The target, a Methylobacteriaceae protein containing the DNA-binding domain of the type IV methyl-directed restriction enzyme subunit EcoKMcrB: MSLGYALRRIVEEYPLARLDPPAGHPLATVIRKGAPDELRAALAPIDGPFLVKGSPGRGSKWAAIPWIAVFDPAVTTSATRGYYLVYLFPAHREAVHLSLAQGTVAAIRSHGPAAAGTHLRTSGAALRARLSDFAGALPNATITLGSAGELPEGYEAAHILGLTYDLADLGDERRLRRDLAAAVAAYRALKARGGLDLPGPPRAP

The starting binder, a nanobody (VHH) of 115 residues: QLQLVESGGGLVQAGGSMRLSCAASRNIAKFVVGWHRQAPGKQRELVAKIYLTRTGYADSVKGRFTISRDNTKNTVYLQMNSLKVEDTAVYYCAALDFSENNNYWGQGTQVTVSS

Computed backbone of the complex, before any changes:
């Protein structure tokens, strides 16, 4: 079993799995355990600690957008706040986004649902500018998930930078590990550069 | 919105064959479509599903039932062969639109398998 194989299984099988009950479903186990285990193995050469979690949804329902996240526990242990790495599986295409992202729940609580997206996109643009040295390795400034609703639209707004794999890309395990290492480097750089406490001065140029 | 209309049900002898149709009011090529059934006194169960070229079946119907689609007619089919009395149920078509995260259901068609 490999990281690329686990991610490919989720991309291919999730649409049909959504018609099955999620309780005891083998793909829910892949998302909660199998893919996180492979991701932990890929992270093992990199100094941690890292906390890895996968979510196919809550309770008895599949999420519209399943995810697998990597947390630095000193930053956050939760996808609801702080910042973290996440693999997001868009609903409208057979792909995976690797995303350095902000937690969305804190922004919704602070600004309300209507303003949270604008806040997250503004914050994300500033964070992305501070990480401009990673733009070559993590070129995507935006993502789309193809699902309406507070959570999927929040994940789009919360994205800072990353990259996207189609099914063919998921066979290249060396690239997946190299890209993960670059994403961890960007994550650490964000932490070292003050995290979400951004300098405000737009007058640099 | 999406409307789903099932047809093709009726009475059939055990060992016989029947084909159900689910006609959609608009394009469903990128929807996940399933056939469900509910026998008297039983919970509704998924029996077949299709997404793009990928299909899945309940163990109880594998090898006997085949789901297929014709996107030019916005129609999904369930071919049922080697029918058994225990296949007697109301059969429902359901479609999931990922962009709306919403399920659509037809009204159902009765299939009765006599011994």

The site centers on a helical stretch of the target that carries E12, P15, L16, A17, R18 and L19. Around it lie the target's loop residues D20, A64, A91, E94 and G146 to A148, along with the helical residue L167, so the surface mixes nonpolar side chains with charges of both signs. The nanobody meets it with its three variable loops, CDR1, CDR2 and CDR3, and a little of its framework. Residues are numbered sequentially along each chain, without an antibody numbering scheme.

Every structure and every change in binding described here is computed, not measured. Each mutant is built on and compared with the template, meaning the best design so far, which at first is the starting binder.

The first mutant is K49N+L52F, in CDR2. The binder's K49 lies against target L16 and L19, hydrogen-bonds to the L16 backbone and forms a salt bridge with target D20, while L52 rests on target E94. The pair of swaps is expected to weaken binding greatly. The mutant cannot be placed reliably on the target, so its contacts are unknown. Asparagine is shorter than lysine and has no charge to offer D20, which is a plausible cost, but the bulkier residue at 52 could also contribute.

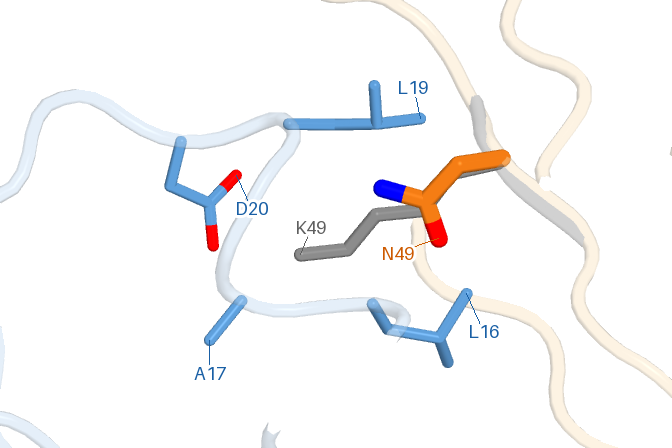
K49N, laid onto the template's pose near target L16, L19 and D20, with the old side chain gray, the new one orange and target residues blue. Here and below, any dashes link polar atoms that lie close in one sampled model; the text counts only contacts that most of the models share.

L96Q changes a CDR3 leucine that sits against target R18 and L19. With this swap, predicted binding drops sharply, and no dependable bound arrangement emerges. Glutamine is similar to leucine in size but ends in a polar amide. Burying an amide without hydrogen-bond partners is costly, so the position probably needs a nonpolar side chain.

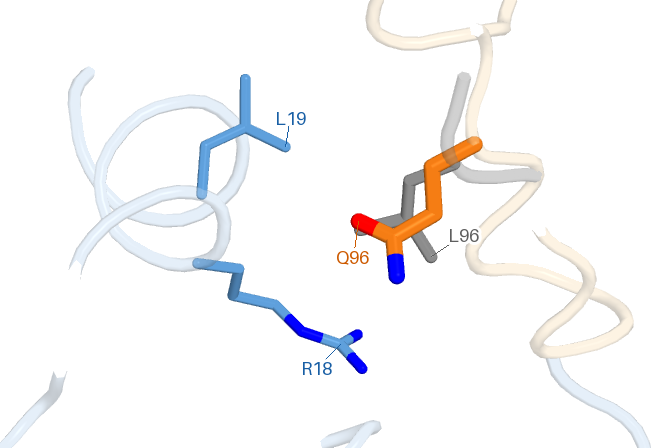
L96Q beside target R18 and L19.

Y51L replaces the CDR2 tyrosine that lies across target P15 and L16. The modeling suggests that this swap, relative to the template, loosens binding considerably. The mutant's position on the target is too uncertain to inspect. Aromatic rings often stack well against proline, and a shorter, branched leucine may be unable to cover the same surface.

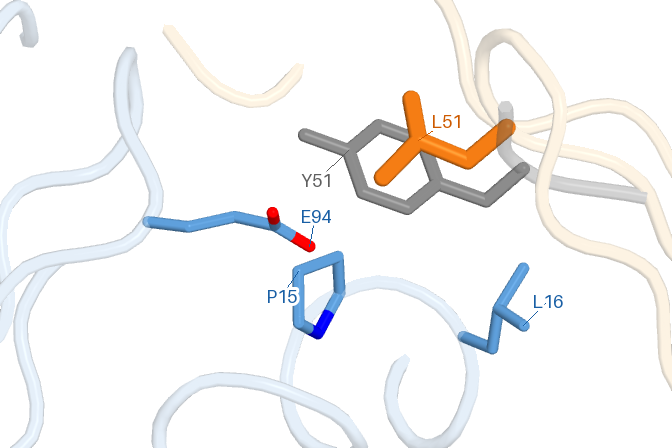
Y51L with target P15, L16 and E94.

K49F+F98N alters two loops at once. In CDR2, K49 is the partner of target D20; in CDR3, F98 contacts target P15, R18 and A91 and makes a backbone hydrogen bond to S147. This form of the binder is predicted to grip the target far less tightly. There is no trustworthy model of its contacts. It gives up a positive charge in one place and a nonpolar ring in another, and the two effects cannot be separated.

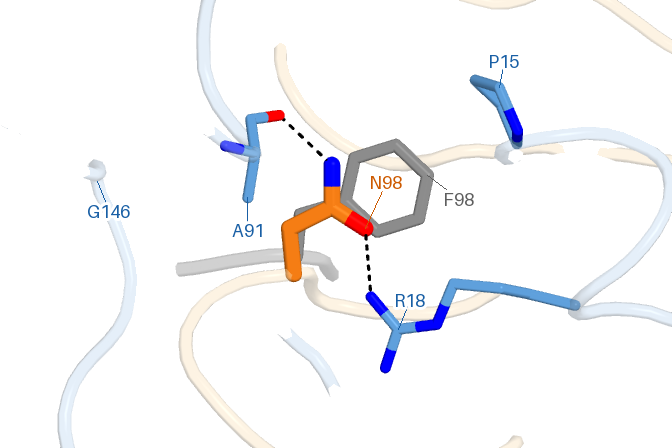
F98N among target P15, R18, A91 and G146.

I50F+Y51F changes neighbors in CDR2, where I50 only grazes target L16 and Y51 covers target P15 and L16. Together the swaps are expected to weaken binding severely. The complex is again too uncertain to show why. Phenylalanine keeps the ring at 51, so the cause could be the missing hydroxyl, the added bulk at 50, or both.

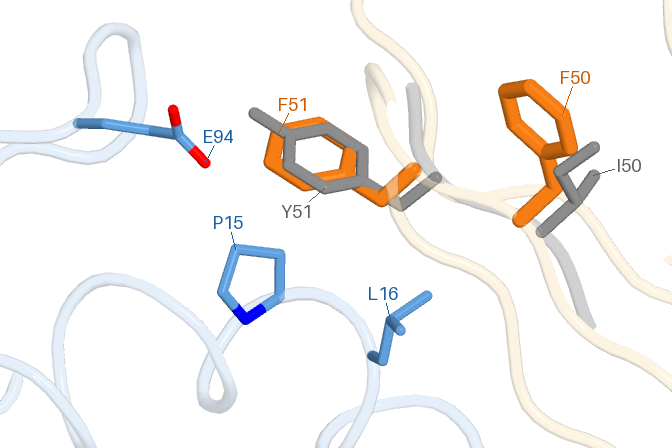
I50F+Y51F near target P15, L16 and E94.

N101D+N103L lies in CDR3. The binder's N101 hydrogen-bonds to target R18, and N103 has no lasting contact with the target. Given these swaps, computed binding rises strongly, and the mutant becomes the template. D101 now forms a salt bridge with R18, and L103 brushes target L19. Elsewhere, binder K49 loses its close contact with L19, as does F98 with R18. Aspartate has nearly the shape of asparagine but adds a charge that complements arginine. That is an appealing explanation, although L103 may share the credit.

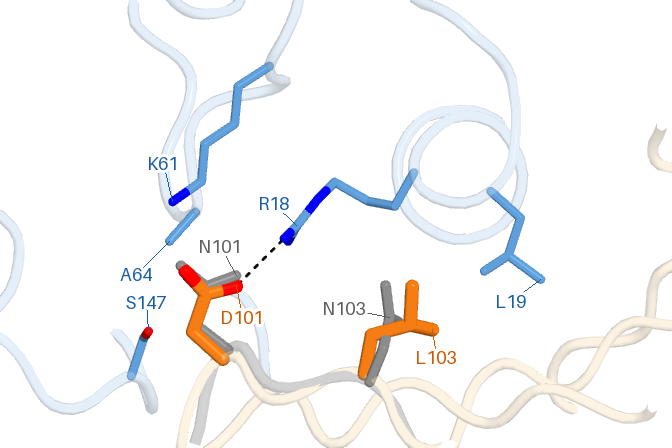
N101D+N103L with target R18, L19, K61, A64 and S147.

K49R+Y51F makes two conservative swaps in the new template, where K49 engages target L16 and D20 and Y51 lies on target P15 and L16. The modeled complex suggests that the pair loosens binding substantially. R49 reproduces the lysine's contacts, salt bridge included, whereas F51 keeps P15 but loses L16. This points toward the tyrosine as the costlier loss, though the larger arginine cannot be cleared.

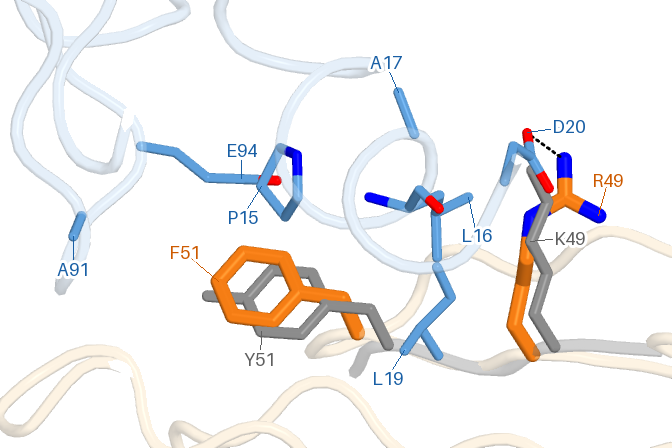
K49R+Y51F with target P15, L16, L19, D20 and E94.

G56M+D101F replaces a CDR2 glycine that lightly touches target L16 and the CDR3 aspartate paired with target R18. This form is predicted to hold the target much less tightly. No reliable placement is found for it. Phenylalanine cannot form a salt bridge, and methionine adds bulk where there was no side chain, so either swap could be responsible.

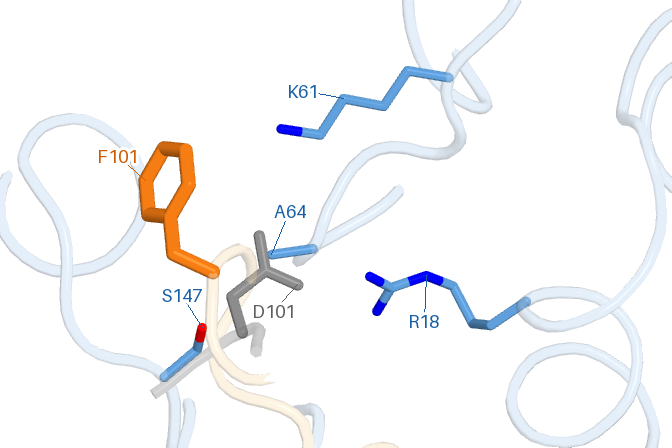
D101F, laid onto the template's pose, near target R18, K61, A64 and S147.

D101E+L103V lengthens the acid that pairs with target R18 and shortens the leucine that skims target L19. The combination is expected to weaken binding by a wide margin. Neither new residue keeps a steady contact with the target. Glutamate has the same charge as aspartate, so the salt bridge may depend on side-chain length as well, or V103 may change how the loop sits.

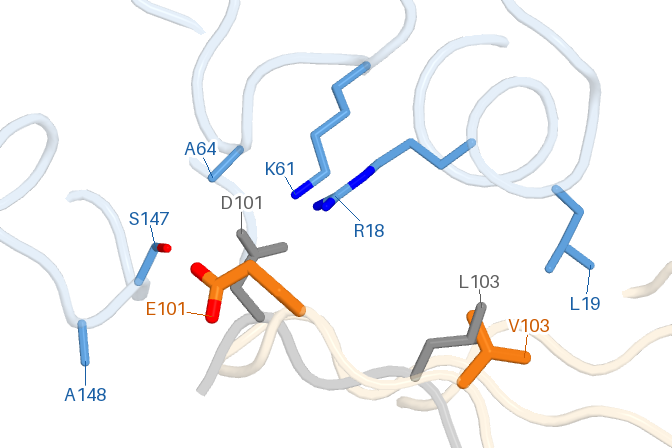
D101E+L103V with target R18, L19, S147 and A148.

F98L removes the CDR3 ring that rests on target P15 and A91, at a residue that also makes a backbone hydrogen bond to target S147. Predicted binding rises with this swap, and L98 joins D101 and L103 in the template. The leucine makes only glancing contact with target P15, R18, A91, G146 and S147, so the contacts do not explain the gain. A smaller nonpolar side chain might let the rest of the interface settle more comfortably, but that is conjecture.

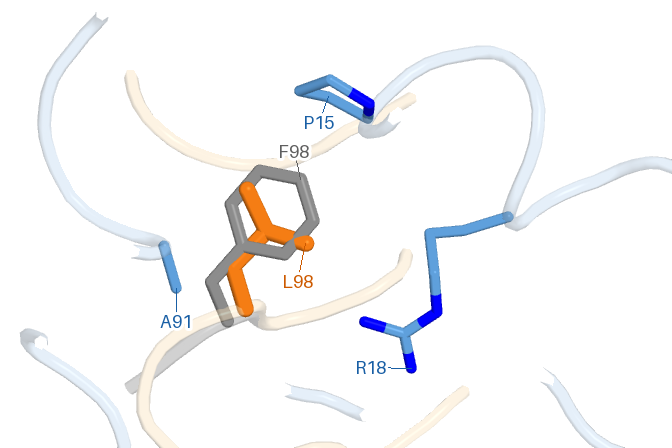
F98L beside target P15, R18 and A91.

L52R puts a positive charge in place of the CDR2 leucine that leans on target E94. The modeled complex suggests that binding is about the same as the template's, and the swap is not kept. R52 merely skirts target H92, R93 and E94, forming no salt bridge. Nearby opposite charges do not always pair, perhaps because a flexible side chain can be equally well served by water.

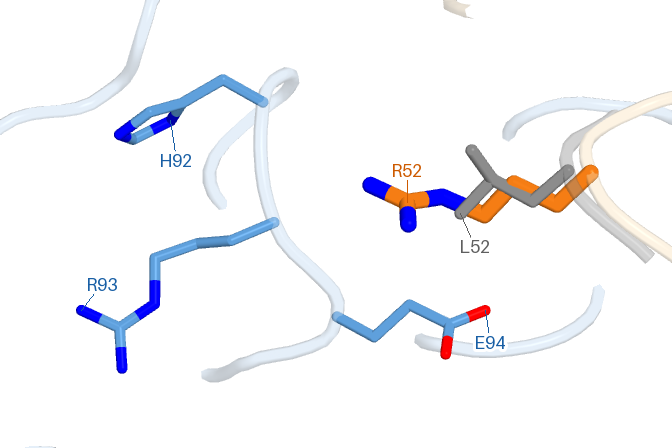
L52R near target H92, R93 and E94.

K49Y exchanges the lysine that lies on target L16, hydrogen-bonds to its backbone and pairs with target D20. The K49Y form is computed to grip the target far less tightly. Y49 still touches L16 but makes neither polar interaction. The change also spreads: binder V32 and Y51 come away from L16, binder R54 trades its salt bridge with target E12 for a hydrogen bond to that residue's backbone, and binder H36 gains one to the backbone of target L19. Because this swap comes alone, it shows that position 49 matters in the model, probably by anchoring CDR2 through those polar interactions.

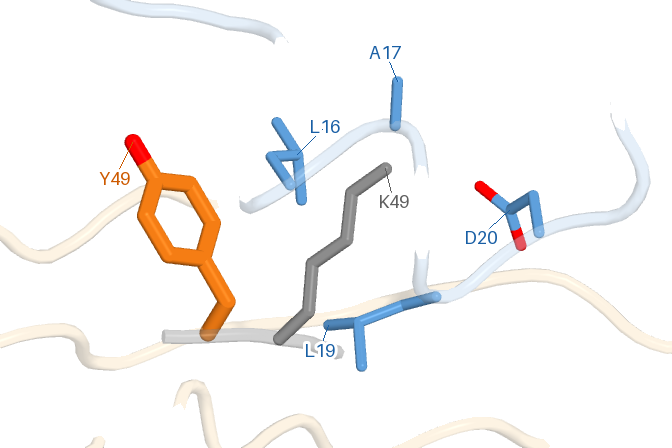
K49Y with target L16, A17, L19 and D20.

Y51E substitutes an acid for the ring that spans target P15 and L16. It is expected to weaken binding greatly. E51 stays against L16 but loses P15, and its negative charge sits close to that of target E94. Lost packing and repulsion probably both count. Since uncharged leucine also fares badly here, repulsion is unlikely to be the whole explanation.

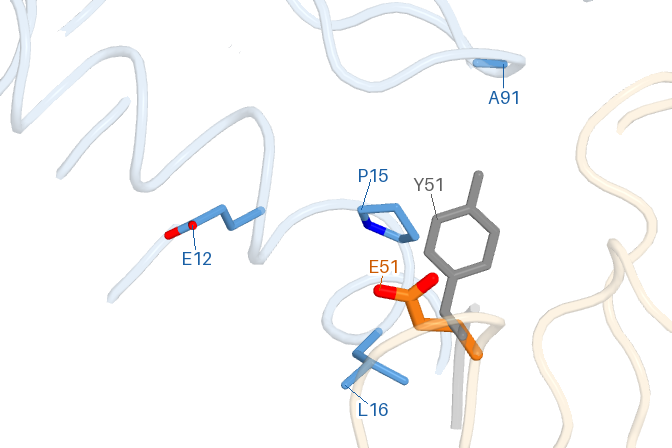
Y51E among target E12, P15, L16 and A91.

L52K places lysine where the template's leucine contacts target E94. Predicted binding stays roughly level, and the template keeps L52. K52 makes only faint contact with E94. Lysine and arginine thus agree, suggesting that this position tolerates a positive charge without profiting from it.

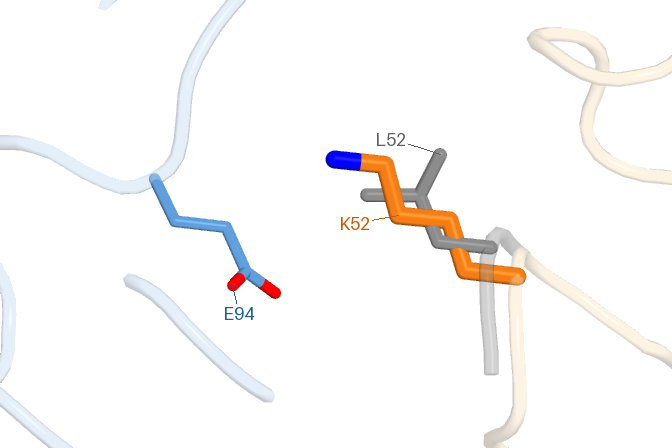
L52K beside target E94.

I50T+R54H changes two CDR2 residues. I50 just reaches target L16, while R54 lies against target E12 and forms salt bridges with both E12 and E94. The modeled complex suggests that the pair leaves binding essentially unchanged, and neither swap is carried forward. T50 still grazes L16. H54 nestles against E12 and L16 and hydrogen-bonds to E94, and binder H36 gains a hydrogen bond to the backbone of target L19. These contacts may offset the lost salt bridges, or those bridges may be worth little to begin with.

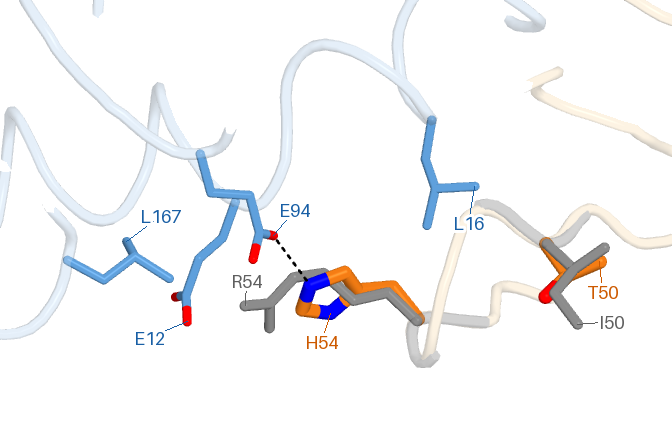
I50T+R54H with target E12, L16, E94 and L167.

K49I+Y51E replaces both the lysine that holds target L16 and D20 and the tyrosine on target P15 and L16. This form is predicted to grip much less tightly than the template. It yields no credible bound structure to examine. The result fits the single swaps at these positions: isoleucine cannot supply lysine's polar interactions, and Y51E is costly even alone.

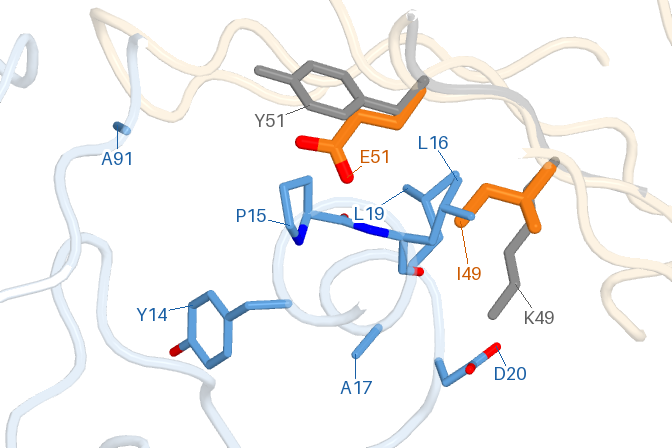
K49I+Y51E, laid onto the template's pose, near target P15, L16, L19 and D20.

D101A trims the CDR3 side chain that pairs with target R18 down to a methyl group. The swap is expected to weaken binding, so D101 stays. A101 has only slight contact with R18, although binder L98 now sits more firmly against target P15 and R18. The likeliest reading is that the salt bridge contributes something the extra packing does not replace.

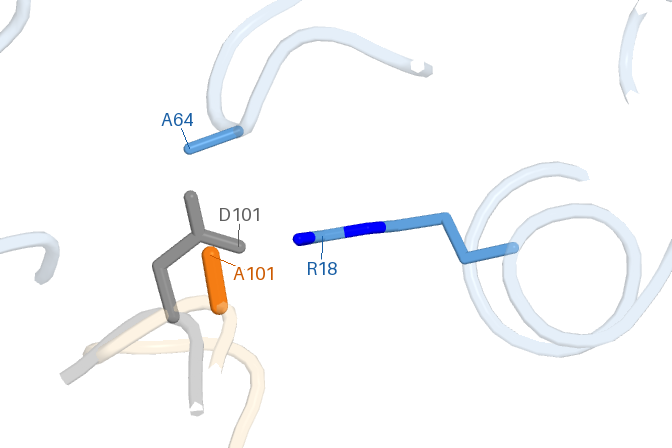
D101A near target R18 and A64.

The best design overall carries F98L+N101D+N103L and is predicted to bind far better than the starting binder, with an interface that is modeled confidently.

Its sequence: QLQLVESGGGLVQAGGSMRLSCAASRNIAKFVVGWHRQAPGKQRELVAKIYLTRTGYADSVKGRFTISRDNTKNTVYLQMNSLKVEDTAVYYCAALDLSEDNLYWGQGTQVTVSS

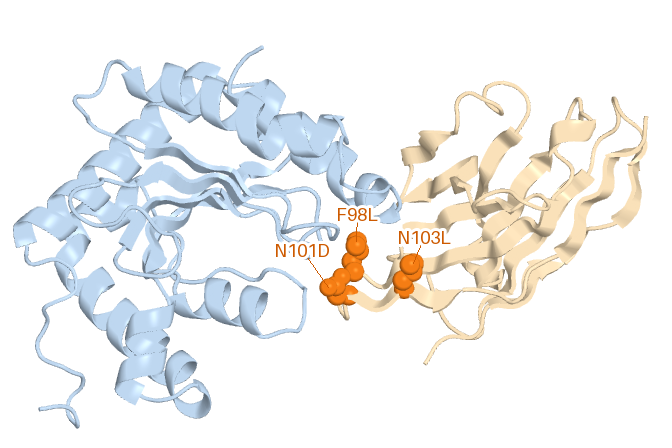
The whole final complex, with the target pale blue, the binder pale orange and the side chains that differ from the start (L98, D101 and L103) as orange spheres.

The predictions favor a binder that covers the target's nonpolar P15, L16 and L19 and pairs with the charges of R18 and D20 beside them. In CDR2, that means lysine at 49, reaching target D20 and the L16 backbone, and tyrosine at 51, lying across target P15 and L16. Every mutant that changes either one fares far worse, even the conservative K49R+Y51F. The binder's V32 in CDR1 and L46 in the framework add to the nonpolar cover, and its S99 makes a backbone-to-backbone hydrogen bond with target A148, though no swap tests these three.

In CDR3, the predictions favor leucine at 96 against target R18, leucine over phenylalanine at 98, and the short acid aspartate at 101 to pair with R18. Leucine at 103 belongs to the favored combination, but its own contribution is never isolated. There is more freedom near target E12 and E94, where binder position 52 accepts leucine, arginine or lysine, and histidine at 54 is tolerated alongside threonine at 50.

The swaps to avoid, by the same predictions, are a polar amide at 96, an acid or a leucine at 51, an uncharged residue at 49, and the loss of aspartate at 101. Charge appears to help only where the side chain actually meets its partner, so a positive residue placed loosely near target E94 should not be expected to tighten binding.